Mutating a nanobody against phosphoribosyl-AMP cyclohydrolase

The residue that stands out at this site on phosphoribosyl-AMP cyclohydrolase is a lysine on a beta strand, which meets both the nanobody's framework and the acidic side chains of its CDR3 loop. All structures and binding effects here are computer predictions, not measurements.

Target: MFCNLSPMIDFDALKSEKGLILAVVQDQLSREVLMCAYMNREALEKTVETGITHFWSRSRQQLWKKGETSGHVQKVKEIRVDCDMDSLLLLVEQVGGACHMGYRSCFYRNLEGEVVGEKVFEPDEVYKS

Starting nanobody: EVQLVESGGGTVQPGGSLRLSCEVSGTKFDFSVVGWDRQAPGKQRELVATIPNDGDIYYADSVKGRFAISRDKDKNTVYLEMNNLKPEDTAVYYCDVSIFNARTGSFDESWGQGTQVTVSS

Predicted complex (target, then binder):
Amino acid sequence: MFCNLSPMIDFDALKSEKGLILAVVQDQLSREVLMCAYMNREALEKTVETGITHFWSRSRQQLWKKGETSGHVQKVKEIRVDCDMDSLLLLVEQVGGACHMGYRSCFYRNLEGEVVGEKVFEPDEVYKS
Amino acid sequence: EVQLVESGGGTVQPGGSLRLSCEVSGTKFDFSVVGWDRQAPGKQRELVATIPNDGDIYYADSVKGRFAISRDKDKNTVYLEMNNLKPEDTAVYYCDVSIFNARTGSFDESWGQGTQVTVSS
């Protein structure tokens, strides 16, 4: 009997820490780094199965589908692993903006707290009812 | 080799409906994600909807509530039901299928030549 298994990256081949691996998310065309977040096994599996990024929220202890509320999903084009196999690079097509504060990238402030990133939507217009 | 043939496009008045079909041949219908993109003249290609083999369906905000994507594995076909069409929905619609390559980490995509949808007003 054939068992239909989803194509999966082997999470056990990665050097996770307490079941988590850091994922760096990068715009596949502009190469802008959009955000970083952690993945556990389930998040990586859901990401591969759906083609949309999923992460693990350490503070909420639950799976997090990027863009579930806003519609600003990240369609994955390629997944790479770093040389130590302890982090991932996700090349994505970003719908809208990655930051809930309305910016294309979550890295929108310099060390003085000044905004240096591109704002691409108004949060009140997206996150209201 | 994978071949995709889109059909069901045409011209319709605002408020009308169309059903797009995408028949896939040349391989098993065992794709990780299938979906639809569109491109209006002079604009960038836009993600419209995706349906994974397992998991939640995605719709762009501009079409949510009006469009419905589905797949029929027995007929190797992807569908896009388009209702309450608006002039801004005018575009060439492309069927997009992908399979995740666990060896390379890539979502290897294939798409057809597209089908024109025109909403005249």

Numbering runs sequentially along each chain, without an antibody scheme. That lysine is target Lys75. Further along its strand, target Lys77 and Ile79 form backbone hydrogen bonds with binder Phe107 and Gly105. Every mutation is in the binder, and each mutant is compared with the parent sequence, meaning the best design so far.

The first mutation, p.Tyr58Phe, removes the hydroxyl from a CDR2 ring resting on target Val73. It leaves the nanobody an equally good predicted binder. Phenylalanine keeps that contact, so the hydroxyl seems dispensable here. The parent sequence stays, as it does after any tie or loss.

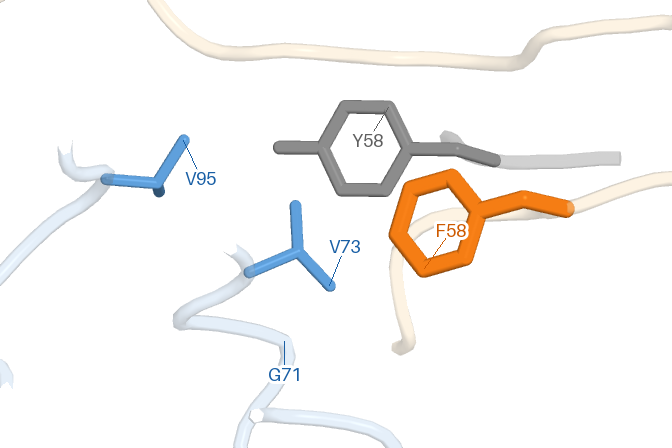
The p.Tyr58Phe site, with the old side chain gray, the new one orange, and target Gly71, Val73 and Val95 blue. These views use one predicted model apiece and draw its polar contacts as dashes; the text goes by what most predictions agree on, which may be fewer bonds.

In CDR3, p.Phe100Met replaces a ring lying against target Ile9, Val48 and Ile79. Of the two designs, the better predicted binder is the parent sequence. Methionine keeps only Val48, suggesting that a slim, flexible chain cannot cover this hydrophobic patch as a broad ring does.

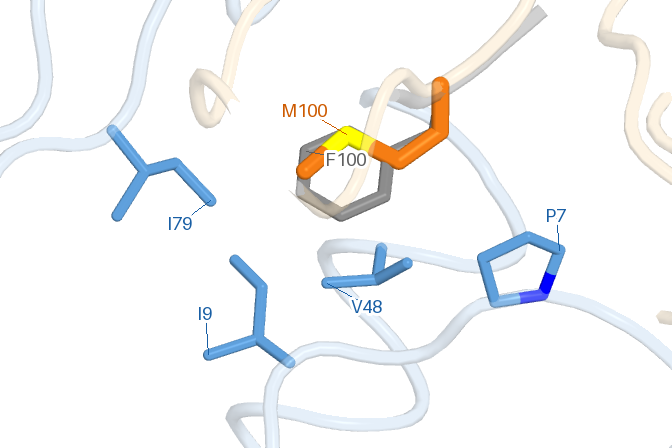
Mutation p.Phe100Met with target Pro7, Ile9, Val48 and Ile79.

Next, p.Asp54Tyr changes a CDR2 aspartate that grazes target Glu49. When it is modeled, the complex is about as stable as before. Tyrosine only brushes target Asn4, Glu49 and Thr50, probably burying too little surface to matter.

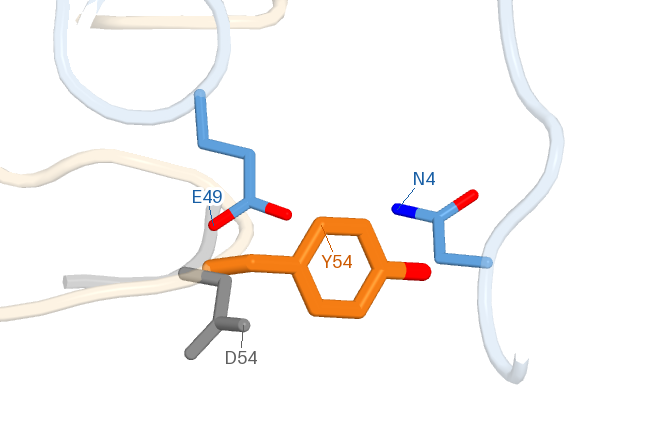
Mutation p.Asp54Tyr beside target Asn4 and Glu49.

With p.Pro52Gln, CDR2 gives up a proline seated on target Thr50. Predicted binding worsens. Glutamine contacts target Thr50 and Ile52 and hydrogen bonds to Lys65, but the nanobody shifts, gaining contacts elsewhere while its Leu47 leaves target Lys75. Proline's rigidity may be worth more than the additions.

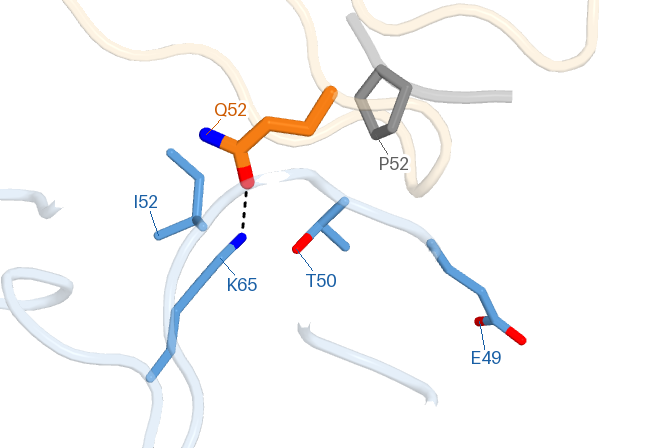
Mutation p.Pro52Gln among target Glu49, Thr50, Ile52 and Lys65.

Also in CDR2, p.Asp56Tyr replaces an aspartate just within reach of target Lys65. This leaves the nanobody a weaker binder in the prediction. The ring lies against the lysine, but perhaps that does not repay the loss of a negative charge near a positive one.

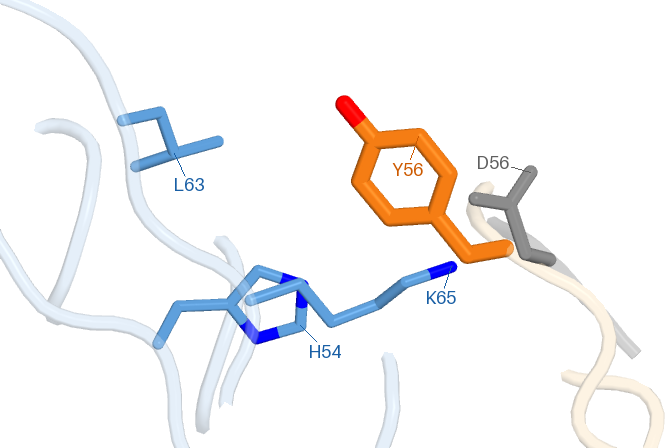
Mutation p.Asp56Tyr near target His54, Leu63 and Lys65.

Mutation p.Tyr58His swaps the ring on target Val73 for a smaller, more polar one. Between mutant and parent sequence, neither is predicted to bind better. Histidine instead contacts target Ile52 and hydrogen bonds to Lys65, apparently an even trade.

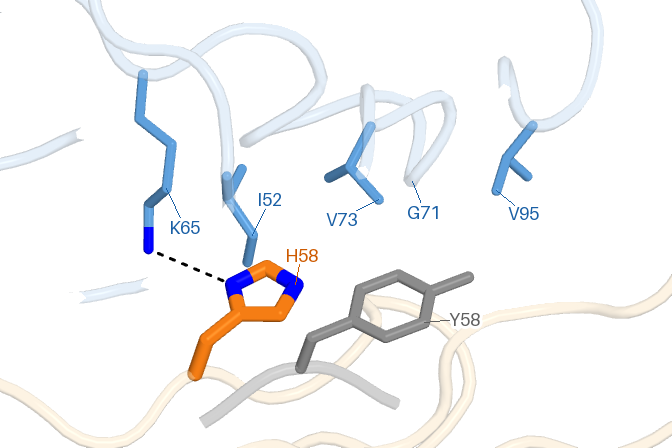
Mutation p.Tyr58His with target Ile52, Lys65 and Val73.

Back in CDR3, p.Ser106Gln lengthens a serine that skims target Lys77 and Glu78. The modeled complex is essentially unaffected in stability. Glutamine settles against Glu78, and binder Glu109 against target Lys77, so extra packing alone seems to offer little here.

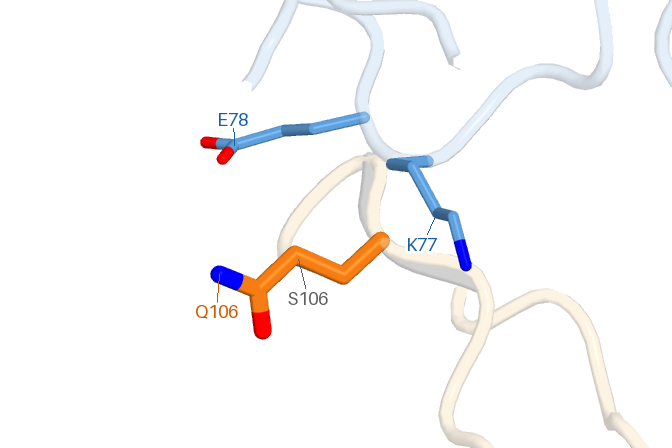
Mutation p.Ser106Gln beside target Lys77 and Glu78.

A double mutant combines p.Ala102Pro, at a CDR3 alanine lightly touching target Met8, with p.Ser106Arg, at the serine near target Lys77 and Glu78. Predicted binding improves, and this becomes the parent sequence. Proline rests on Met8, while arginine lies along Glu78 and forms a salt bridge with it. Proline may stiffen the loop, and arginine supplies the charge that glutamine lacks, but neither is tested alone, so the credit cannot be divided.

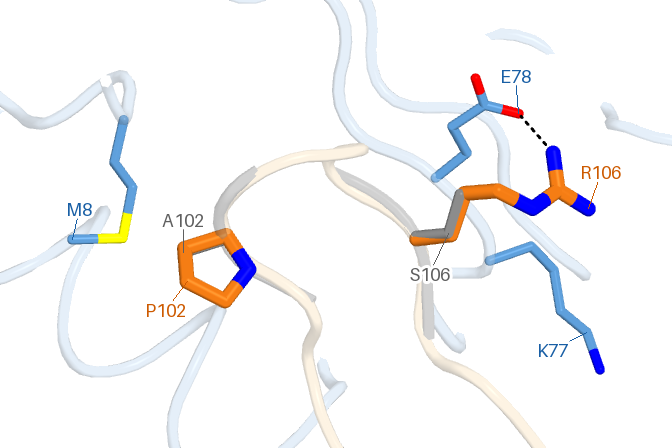
Mutations p.Ala102Pro and p.Ser106Arg with target Met8, Lys77 and Glu78.

The pair p.Tyr58Ala and p.Arg106Ile alters the ring on target Val73 and the arginine paired with target Glu78. It leaves the nanobody a much weaker predicted binder. The binding position shifts, alanine scarcely reaches target Lys65, and isoleucine touches Glu78 without a salt bridge. Losing the ring, the charge or both could be responsible.

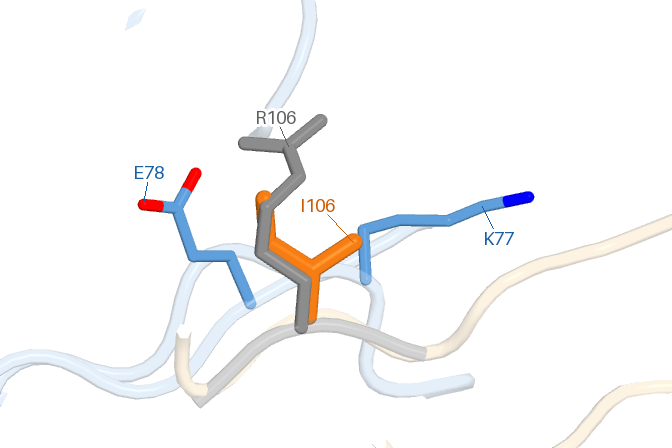
Mutation p.Arg106Ile beside target Lys77 and Glu78.

In CDR1, p.Lys28Asp changes a residue with no stable target contact, and p.Val33Asn one that leans on target Thr50. Of this double mutant and the parent sequence, the parent is by far the better predicted binder. Asp28 finds no steady partner either, Asn33 hydrogen bonds to the backbone of target Glu49, and binder Leu47 loses target Lys75. An amide may be a poor substitute for valine's packing, though the charge reversal could also contribute.

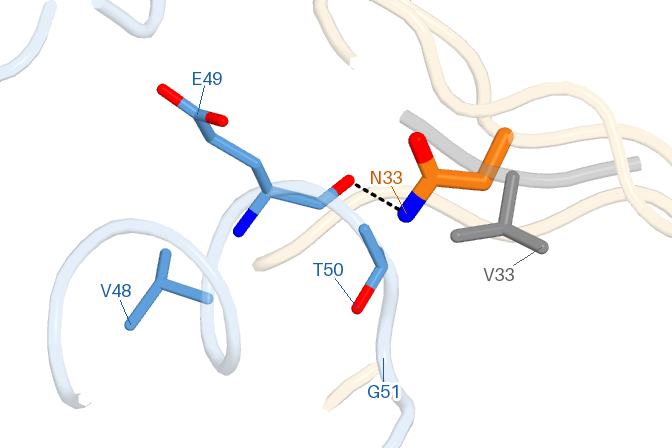
Mutation p.Val33Asn with target Val48, Glu49, Thr50 and Gly51.

At the base of CDR3, p.Asp96Asn neutralizes an aspartate that forms a salt bridge with target Lys75. When it is modeled, the complex is stabilized, and the mutation is carried forward. Asparagine holds Lys75 through a hydrogen bond. Binder Phe31 now meets target Pro7 and binder Tyr58 bonds to the backbone of target Gly71, although binder Asp37 approaches the like-charged target Glu93. Possibly an amide costs less than a carboxylate to pull out of water while still satisfying the lysine.

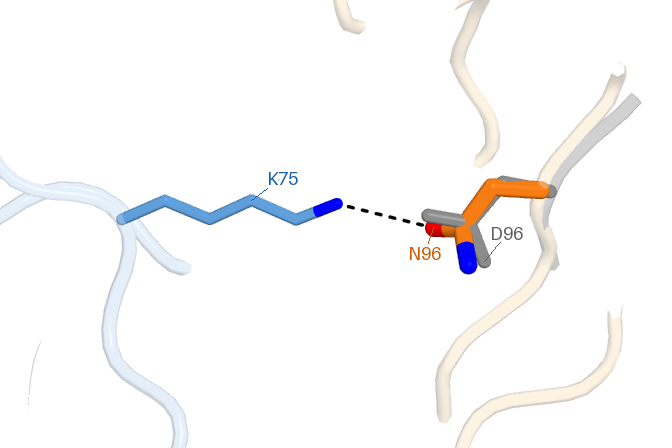
Mutation p.Asp96Asn beside target Lys75.

Mutation p.Ile57Arg puts a charge where a CDR2 isoleucine makes glancing contact with target Lys65. Computed binding improves, giving a new parent sequence. Arginine has no steady target partner, so its own contacts do not explain the gain. The nanobody repositions: its Ser32 hydrogen bonds to the backbone of target Val48, its Pro52 reaches target Ile52, and its Leu47 moves from target Lys75 to Glu93. Binder Phe31 and Val33 release target Pro7 and Thr50, respectively.

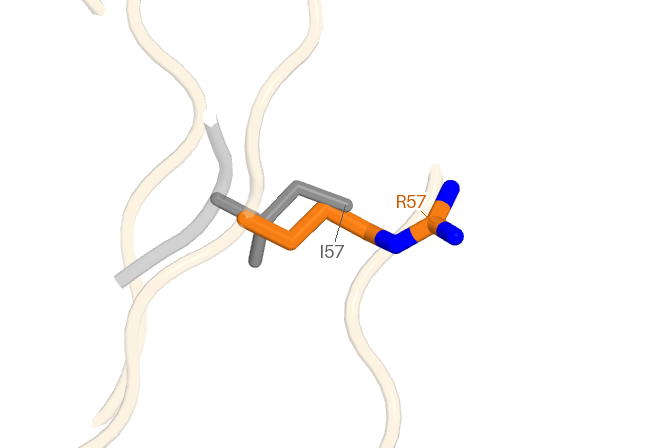
Mutation p.Ile57Arg, with the earlier binder overlaid on the mutant's pose and no target residue near enough to draw.

Next come p.Tyr58Ser and p.Ser98Lys together. The tyrosine by now hydrogen bonds to target Lys65 and lies against Glu68 and Val73, while the CDR3 serine grazes target Lys75. The pair leaves the nanobody a far weaker predicted binder. No reliable bound arrangement emerges, so new contacts cannot be read. Ring loss and repulsion between the new lysine and Lys75 are both plausible causes.

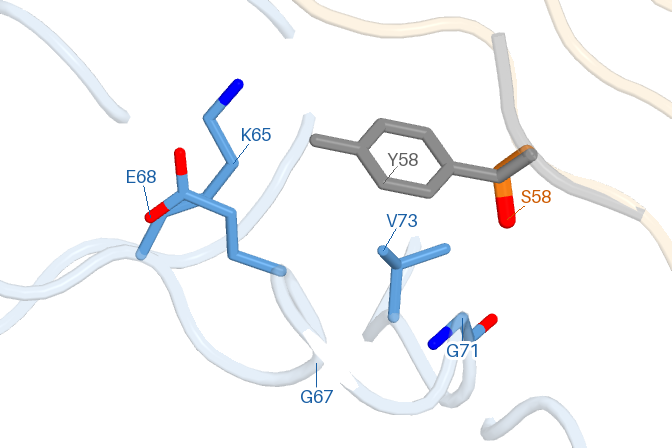
Mutation p.Tyr58Ser, overlaid on the parent's pose, with target Lys65, Glu68 and Val73.

Mutation p.Phe107Ile replaces the CDR3 ring nestled among target Val48, Gly51, Val76 and Lys77. Of the two designs, the parent sequence is predicted to bind much better. Isoleucine retains only the packing and backbone hydrogen bond with Lys77, and binder Ser32 loses its bond to target Val48. Backbone pairing apparently cannot compensate for a side chain too short to span from strand to helix.

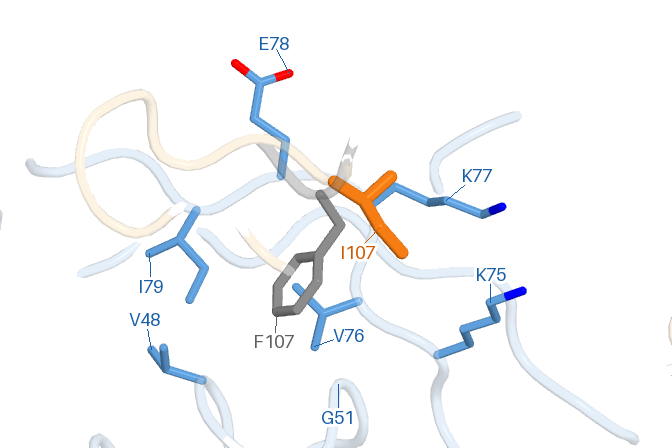
Mutation p.Phe107Ile among target Val48, Gly51, Val76 and Lys77.

Another mutant joins p.Asp54Asn with p.Phe100Ser. In the parent, the aspartate touches target Thr50 and forms a salt bridge with Lys65, and the ring covers target Val48 and Ile79. The modeled complex is destabilized. Asparagine keeps Thr50 but loses the salt bridge, serine trades the ring's packing for a hydrogen bond to the Val48 backbone, and neighboring contacts rearrange. Either mutation may be costly, though the methionine result also suggests that the ring matters.

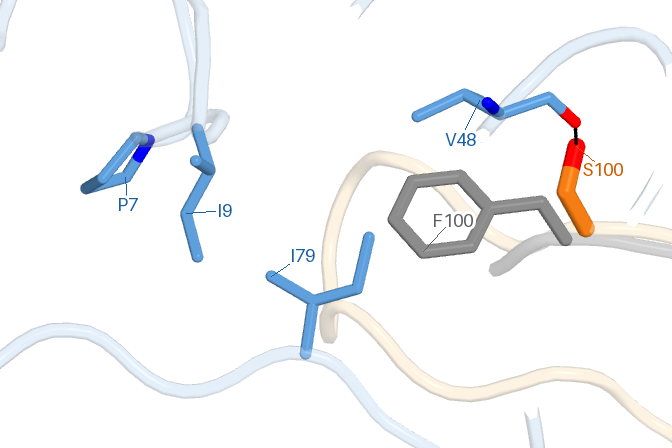
Mutation p.Phe100Ser with target Pro7, Ile9, Val48 and Ile79.

The best design overall carries p.Ile57Arg, p.Asp96Asn, p.Ala102Pro and p.Ser106Arg. It is predicted to bind far better than the starting nanobody, with a confidently modeled interface.

Final sequence: EVQLVESGGGTVQPGGSLRLSCEVSGTKFDFSVVGWDRQAPGKQRELVATIPNDGDRYYADSVKGRFAISRDKDKNTVYLEMNNLKPEDTAVYYCNVSIFNPRTGRFDESWGQGTQVTVSS

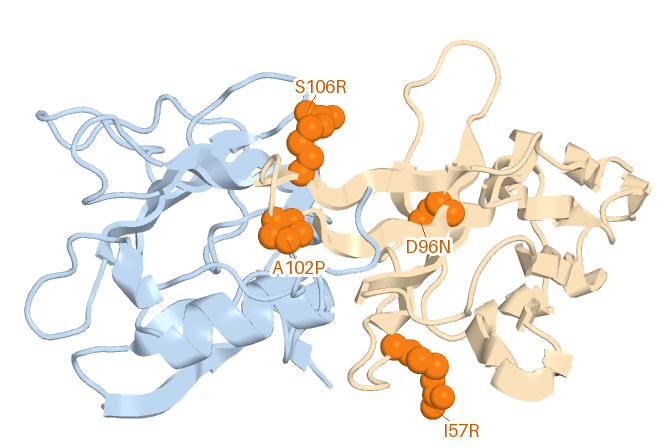
The whole final complex, with the target pale blue, the binder pale orange and the mutated side chains as orange spheres.

For this target, the predictions favor a CDR3 that pairs its backbone with target Lys77 and Ile79 and sets broad rings, binder Phe100 and Phe107, on the hydrophobic surface around target Val48. They prefer a neutral amide to an acid at binder position 96, facing target Lys75. They also favor, as a pair, binder Pro102 on target Met8 and binder Arg106 on target Glu78.

In CDR2, they favor proline at 52, aspartate at 56 near target Lys65, and arginine at 57, whose benefit appears indirect. Position 58 accepts tyrosine, phenylalanine or histidine in the starting design. Avoid giving up the rings at binder positions 100 and 107. On the less direct evidence of double mutants, also be wary of a small side chain at 58, an acid at 28, a polar residue at 33, lysine at 98, or removing the charge at 54 or 106 from the final design.